# Substitutions in a minibinder against a *Paenibacillus sonchi* substrate-binding domain

A tryptophan on one of the target's strands is the landmark of this site, which also takes in a proline-rich loop, further strands and nearby helices. The target is a substrate-binding domain-containing protein from *Paenibacillus sonchi*, possibly one domain of it, and the binder has 84 residues. All structures and binding changes come from a prediction model, not from laboratory measurement.

Target: MDWEEWLLKLADISKPPPPLLVNWSSGVPDLYRAAHKLGLRIGEELRVMAADNTIQGHRLSLPALSCVEIPYVGMGEEAVRCVLKQIEGGAAPEAAGKIWLPAVLRAGESA

Starting binder: SNYYIQEVAVLPESMDAAIRYAIKAAKKSGNREVILLGFSLNPRVVAAIDKKTKELPVEPYDDGKDLLLTFDDKDDYTLEPYKN

Here is the predicted structure of the unmutated complex.
Amino acid sequence: MDWEEWLLKLADISKPPPPLLVNWSSGVPDLYRAAHKLGLRIGEELRVMAADNTIQGHRLSLPALSCVEIPYVGMGEEAVRCVLKQIEGGAAPEAAGKIWLPAVLRAGESA
Amino acid sequence: SNYYIQEVAVLPESMDAAIRYAIKAAKKSGNREVILLGFSLNPRVVAAIDKKTKELPVEPYDDGKDLLLTFDDKDDYTLEPYKN
């Protein structure tokens, strides 16, 4: 996506622009760069947050990325536990249920 | 060795909290809208929306569509396809 052109259009028609909730944090670095080029200060004129923290943007981005921390380690642990339980139990296969884990909202400076 | 991998997913309530946080961010600037970028196929957000609105604004198989969230004074919101 050409973020500069996209942001320029958004900022022209919406003053101030609405906040952006970005599905994948991998898109945030390019968005930050484009905002900087246009003089849009993240967390001031343009509010940004992400639905994951794969880039570690809460810790590594400037300003700190407001984001959702997906519990990837916990998710992996539950998946492994499920397999080990089947190995240890020796039980007949049954349809696997779904395990729900909470994610953590990490407030930063970007929103 | 045929073992099942149990599906592990994020609670829809956690994604609802993210949406509520975005609404709070919009209020800081006097806005009544939030732009959700690339969200039309995010299963975590779709699950939260299904619980609240009973309608999805886009087909589940639409590729990476953006959504416009609009909210009222009670923080009730609607979603529709968005194109800048």

The binder's first strand pairs with target Ile99 and Leu101, on either side of that tryptophan, Trp100. Its second strand pairs with target Pro19, Leu21 and Asn23. Each candidate carries substitutions in the binder and is compared with the baseline, the best design so far.

## The binder helix and the loop near target Asn23

Ala26→Val/Lys28→Glu seems, in the prediction, to hurt binding. Val26 keeps the contact with target Pro19 and adds Met49. Lys28 lies against target Arg47, despite their like charges, and hydrogen-bonds to the backbone of target Ala111, whereas Glu28 finds no lasting partner. That loss may outweigh any relief of repulsion, although the two substitutions are not separated. The starting design remains the baseline.

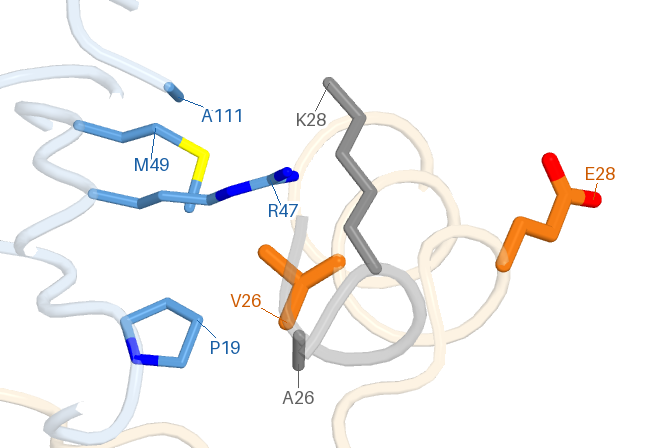
Ala26→Val/Lys28→Glu near target Pro19, Arg47, Met49 and Ala111, with old side chains gray, new ones orange and target residues blue. Each close-up shows one of several predicted models, with close polar atoms joined by dashes; only those that persist from model to model count as bonds in the text.

By the model's reckoning, Lys28→Arg/Arg44→Gln binds about as well as the baseline. Arg28 preserves the positive charge and the hydrogen bond to target Ala111, which may be what this position needs. Gln44 gives up arginine's packing on target Ile70 and only grazes Met75. Neither is kept.

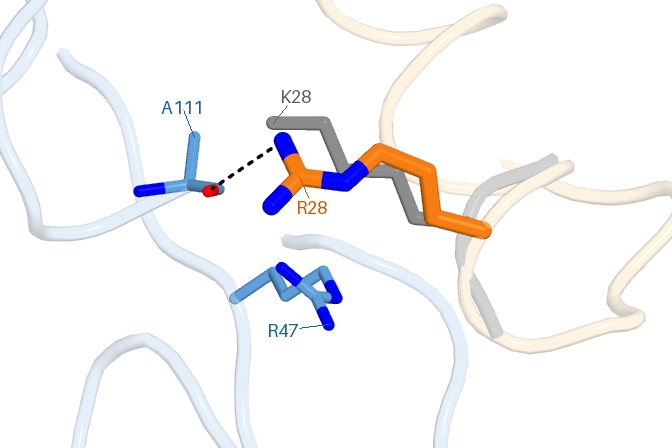
Lys28→Arg beside target Arg47 and Ala111.

Under Asn42→Gln, predicted binding is essentially unaffected. The longer amide loses the hydrogen bond to target Asn23 and only brushes that residue, so the bond appears dispensable. The baseline retains Asn42.

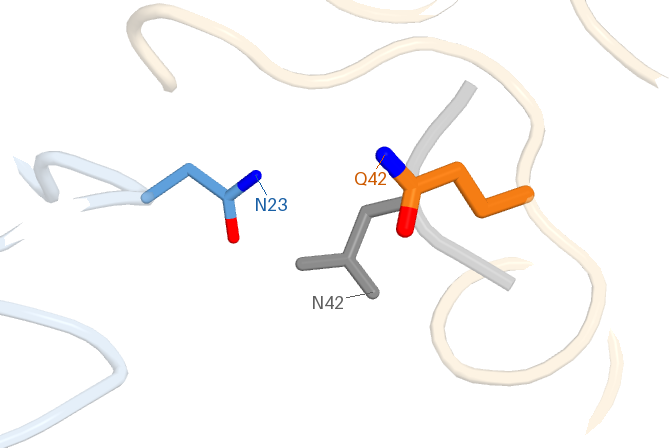
Asn42→Gln beside target Asn23, with the old binder laid onto the new pose.

Following Ser29→Thr, the binder is expected to bind about as strongly as before. Both residues rest on target Pro16. The added methyl group seems to fit without contributing anything, and Ser29 stays.

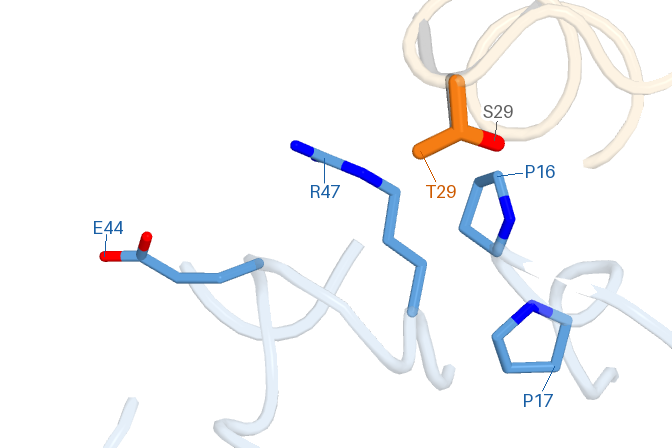
Ser29→Thr near target Pro16, Pro17, Glu44 and Arg47.

Tyr21→Phe appears inconsequential for modelled binding. Removing the hydroxyl ends the hydrogen bond to target Ser66, and the contact with Ala111 also goes. The ring still lies against target Met49, Ser66, Leu105 and Ala107, so the hydroxyl seems to add little. The baseline is unchanged.

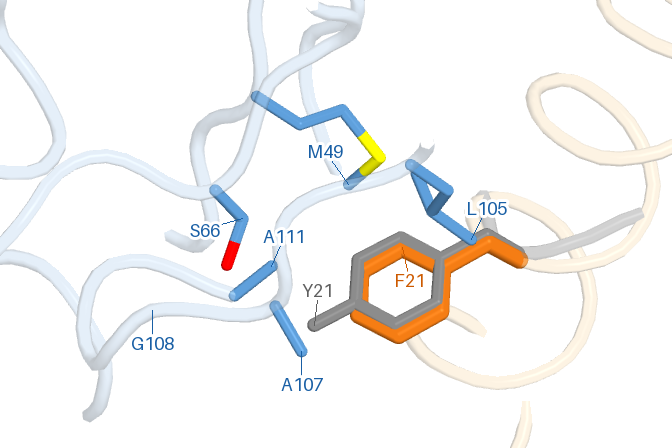
Tyr21→Phe among target Met49, Ser66, Leu105, Ala107 and Ala111.

## The interface margins

For Arg32→Lys/Pro57→Thr, predicted binding improves. Neither position touches the target steadily, before or after, so direct contacts do not explain the gain. The binder's first strand does settle differently. Tyr3 leaves target Gln86 and Ile87, Tyr4 takes up Ile87, the backbone hydrogen bond to Gln86 passes from Tyr4 to Ile5, and Gln6 reaches target Ala79.

Threonine restores a backbone NH that proline lacks, which could suit the binder's fourth strand, but neither substitution can be credited alone. This candidate becomes the baseline.

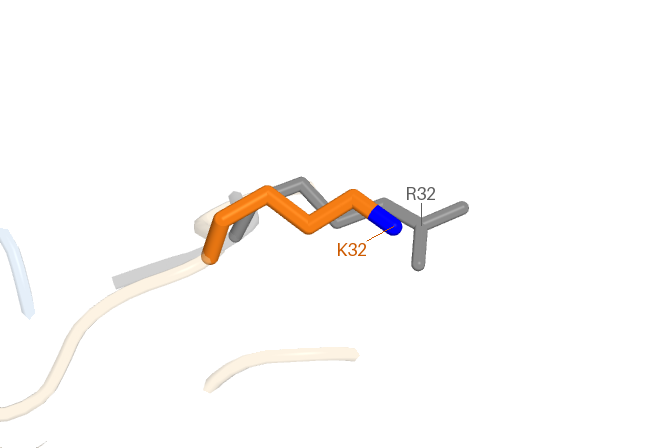
Arg32→Lys, with no target residue close enough to be drawn.

Asn42→Gln, applied to the new baseline, seems not to matter for predicted binding. Here Asn42 has no stable partner, and Gln42 reaches target Trp100. An extra contact from this loop is apparently not enough to help, and the substitution is set aside.

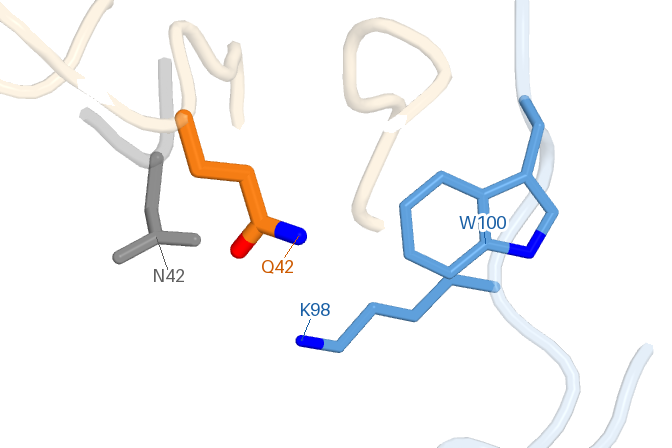
Asn42→Gln near target Lys98 and Trp100.

The model rates Arg44→Ile about level with the baseline. Arginine only skims target Met75, and isoleucine skims both Met75 and Lys98. A hydrophobic side chain probably has too little surface to bury here. Arg44 stays.

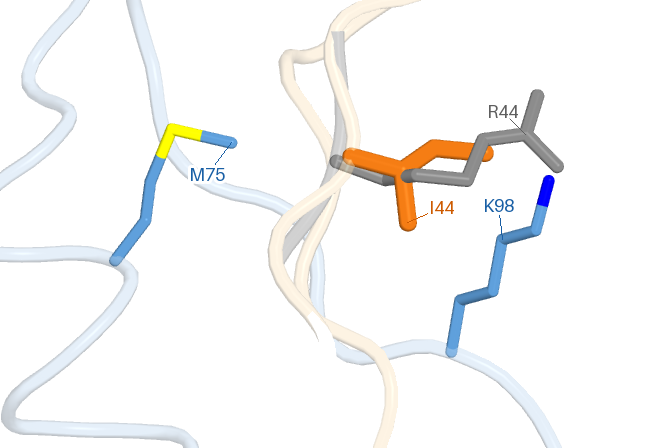
Arg44→Ile near target Met75 and Lys98.

## The paired strands and neighboring surfaces

Under Leu11→Glu/Pro60→Ala, computed binding is little changed. Glu11, like leucine, lies along target Trp100, Leu101 and Pro102 and keeps the backbone pairing with Leu101. Its methylene groups may stand in for leucine's nonpolar surface. Position 60 remains at the fringe of target Tyr72. Neither substitution is adopted.

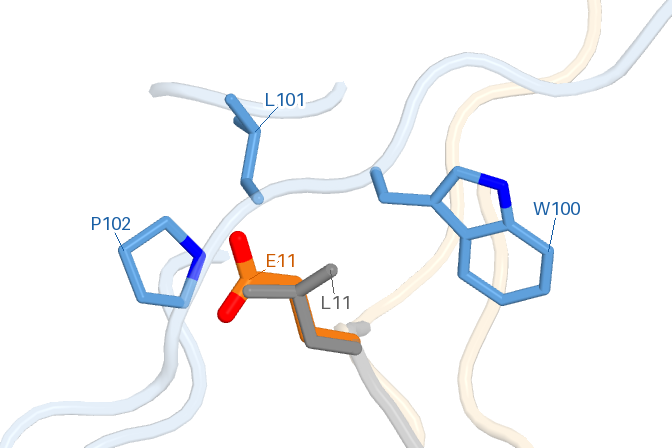
Leu11→Glu against target Trp100, Leu101 and Pro102.

Following Tyr21→Leu/Leu56→Phe, the binder is predicted to bind about as strongly as before. Leu21 keeps only target Met49 from tyrosine's broad patch. Phe56 packs against target Val80, which leucine only grazes. Either the ring at position 21 is dispensable or the two effects cancel. The baseline stands.

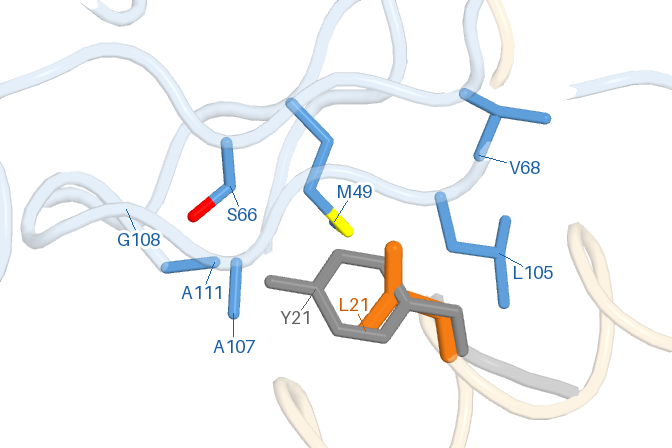
Tyr21→Leu near target Met49, Ser66, Leu105, Ala107 and Ala111.

Leu11→Ile/Ile35→Leu appears neutral for modelled binding. Ile11 reproduces leucine's contacts around target Trp100. Leu35 still meets target Trp6, Leu10, Pro18 and Leu20 and pairs with the backbone of Pro19 and Leu21. Both surfaces seem to accept either branching pattern, and the candidate is not carried forward.

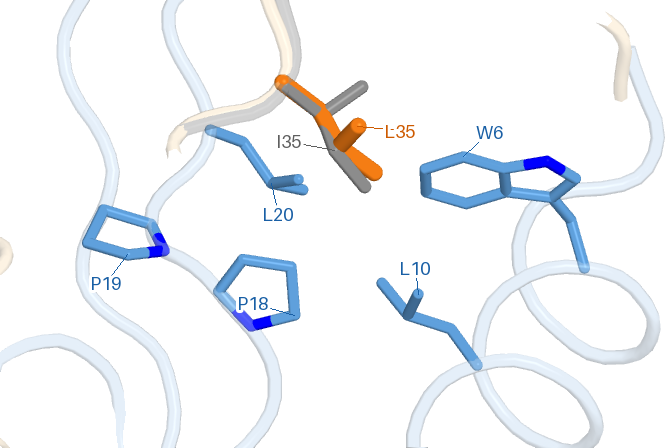
Ile35→Leu among target Trp6, Leu10, Pro18, Pro19 and Leu20.

For Glu7→Ala/Ala18→Arg, binding in the model probably persists unchanged. Glu7 forms a salt bridge with target Lys98 in the starting design but only brushes Gly97 and Ile99 in this baseline, leaving little to lose. Arg18 extends alanine's contact with target Val68 to Ala51 and Ile70, none of which can complement its charge. Neither substitution is retained.

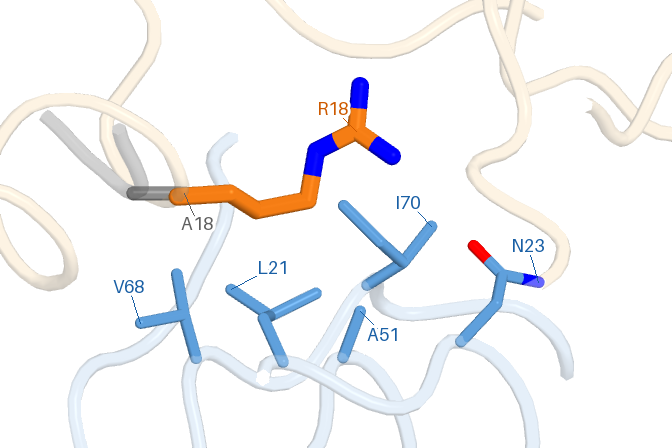
Ala18→Arg near target Ala51, Val68 and Ile70.

## The helix ends and the contacts with the target's helices

Ser14→Ala/Asn31→Gln seems to hurt predicted binding severely. Ala14 has no hydroxyl to bond with the backbone of target Ala103, and its packing on Pro102 and Ala103 fades. Gln31 hydrogen-bonds to the backbone of target Pro16 and now Pro17, but trades asparagine's packing on Pro18 and Pro19 for Pro16. The binder's first strand also returns toward its starting arrangement at target Gln86. Short polar residues may help seat both ends of the helix, though either substitution could be responsible. Both are discarded.

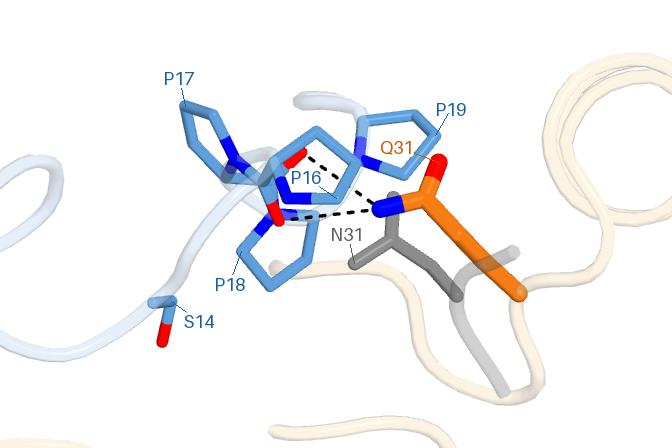
Asn31→Gln beside target Pro16, Pro17, Pro18 and Pro19.

By the model's estimate, Gln6→Val/Leu11→Asp is about as good a binder as the baseline. Val6 keeps target Ala79, Cys82 and Val83, but loses Ile99 and the hydrogen bond to Gln86. Asp11 gives up the side-chain packing around target Trp100 while keeping the backbone pairing with Leu101. That pairing may be the main role of position 11. The baseline is retained.

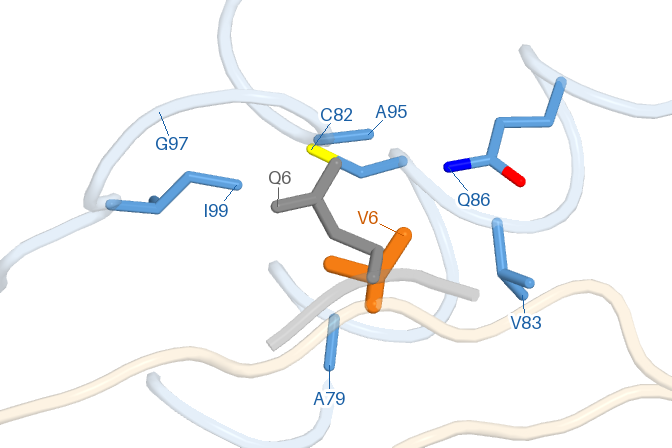
Gln6→Val near target Ala79, Cys82, Val83, Gln86 and Ile99.

Under Ala47→Asp/Asn84→Phe, predicted binding is far worse. Ala47 fits against target Ala79, Val80 and Val83, and Asn84 rests on target Trp6. Neither replacement holds a contact, and the binder's first strand again slips toward its starting arrangement. A carboxylate is costly to bury on such a nonpolar patch, which makes Asp47 a plausible cause, but Phe84 may contribute. The pair is dropped.

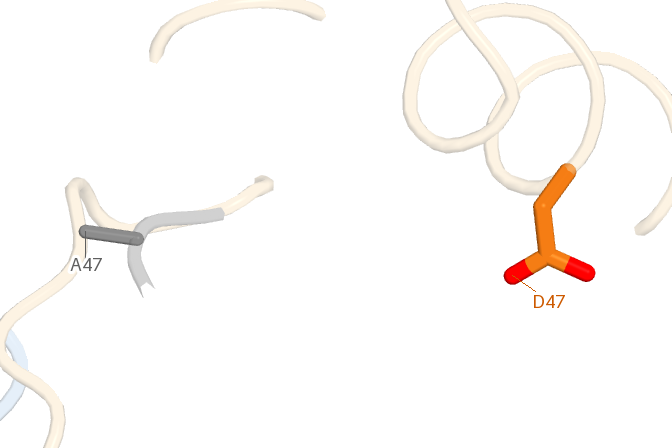
Ala47→Asp, with the old binder laid onto the new pose and no target residue close enough to be drawn.

## Around the target's proline-rich loop and Trp100

Following Lys65→Pro, the binder is predicted to bind more strongly. Neither residue at this loop position makes a sustained contact with the target. Elsewhere, binder Ser29 gains target Pro16, Asn31 bonds to the backbone of Pro17, and Glu33 gains Pro18. Binder Ala22 and Ala25 lose target Met49, and Ser14 loses Pro102. Proline restricts the backbone and may stiffen the binder's loop, but any such effect on the interface is indirect. This candidate becomes the baseline.

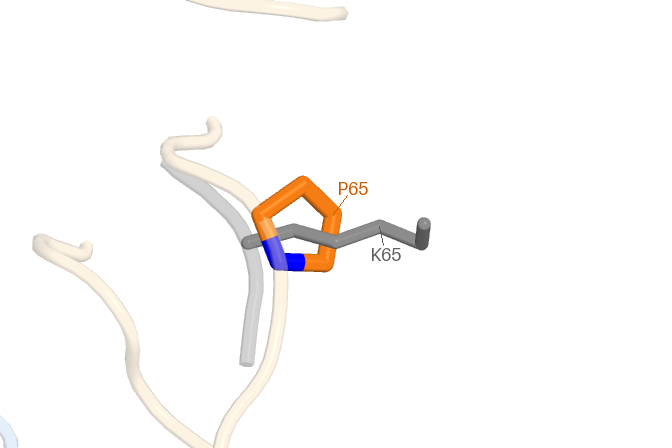
Lys65→Pro, with no target residue close enough to be drawn.

Ile19→Leu appears to make no difference to computed binding. Isoleucine has no regular contact with the target, and leucine only just reaches target Leu21. The swap preserves size and hydrophobicity, and Ile19 stays.

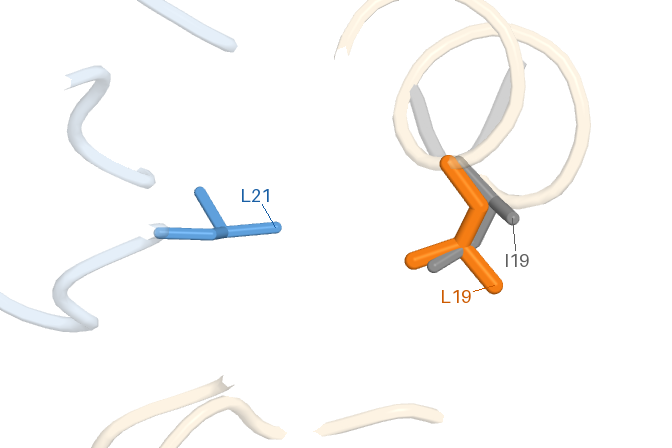
Ile19→Leu near target Leu21.

For Leu11→Glu on its own, predicted binding remains about the same. The packing on target Trp100, Leu101 and Pro102 survives, as does the backbone pairing. This confirms that the model tolerates a charge here, although Leu11 is kept.

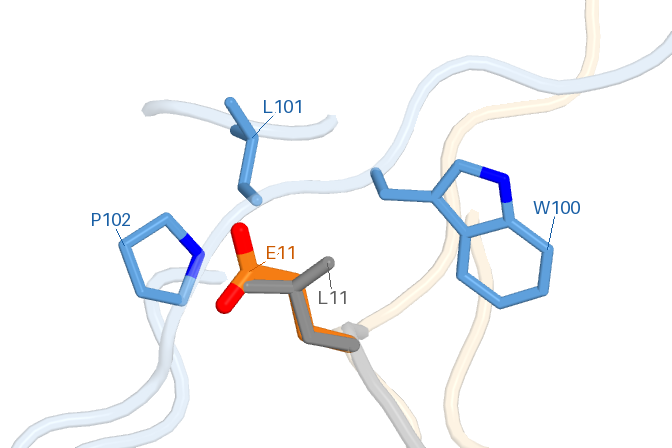
Leu11→Glu alongside target Trp100, Leu101 and Pro102.

Ser29→Ile seems, in the model, to hurt binding greatly. Isoleucine keeps target Pro16 and adds Pro19 and Arg47. At the same time, binder Tyr4, Ile5 and Gln6 lose their respective contacts with target Ile87, Gln86 and Ala79. Since threonine is tolerated in the starting design, branching alone is an unlikely cause. Greater bulk or the missing hydroxyl may unsettle the pose. The substitution is not kept.

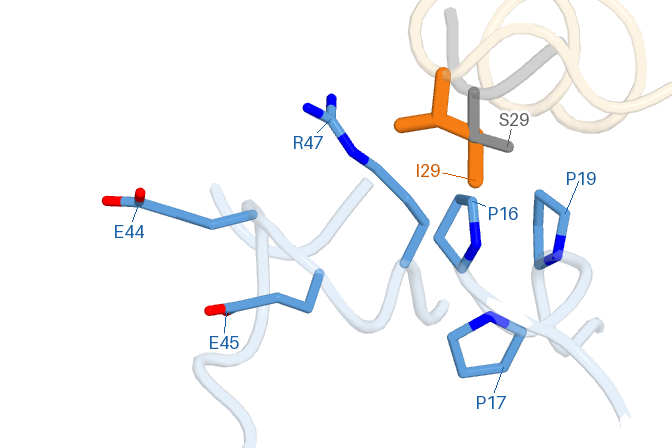
Ser29→Ile near target Pro16, Pro17, Pro19 and Arg47.

## What the predictions favor

The best design carries Arg32→Lys/Pro57→Thr/Lys65→Pro. It is predicted to bind far better than the starting design, and its interface is modelled with confidence.

Final binder: SNYYIQEVAVLPESMDAAIRYAIKAAKKSGNKEVILLGFSLNPRVVAAIDKKTKELTVEPYDDGPDLLLTFDDKDDYTLEPYKN

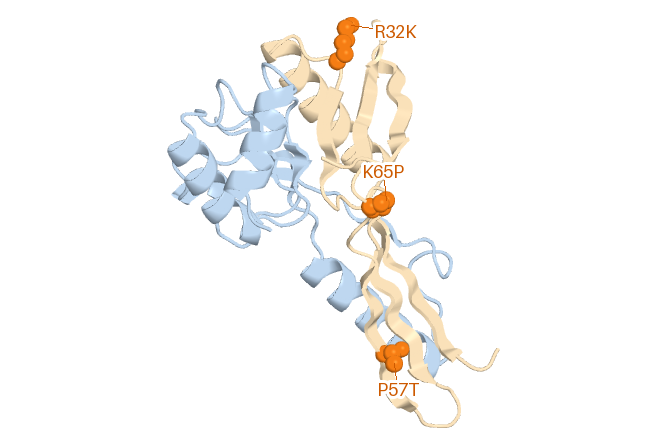
The final complex, with the target pale blue, the binder pale orange and side chains that differ from the start as orange spheres.

The predictions favor a binder that pairs with two target strands. Binder Ala9 and Leu11 bond to the backbone at target Ile99 and Leu101, while Ile35 and Leu37 do so from Pro19 to Asn23. Nonpolar side chains fill in around this framework: Val8 against target Met75, Ala79 and Leu101, Ile35 or leucine against Leu10 and Leu20, and Leu37 against Trp3 and Trp6. Binder Val8, Ala9 and Leu37 are never varied, so their roles rest on the structure alone.

Serine or threonine suits binder position 29, beside target Pro16. Less certainly, because the evidence comes from paired substitutions, the model favors a small nonpolar residue at 47, short polar residues at 14 and 31, and lysine or arginine at 28. Positions 11, 21, 42 and 44 accept alternatives with little predicted change.

The predictions argue against isoleucine at 29 and against the pairs Val26/Glu28, Ala14/Gln31 and Asp47/Phe84. Additional contacts are no guarantee of stronger predicted binding. The gains come from positions outside the interface, and the favored pose places binder Tyr4, Ile5 and Gln6 against the target helix from Ala79 to Ile87.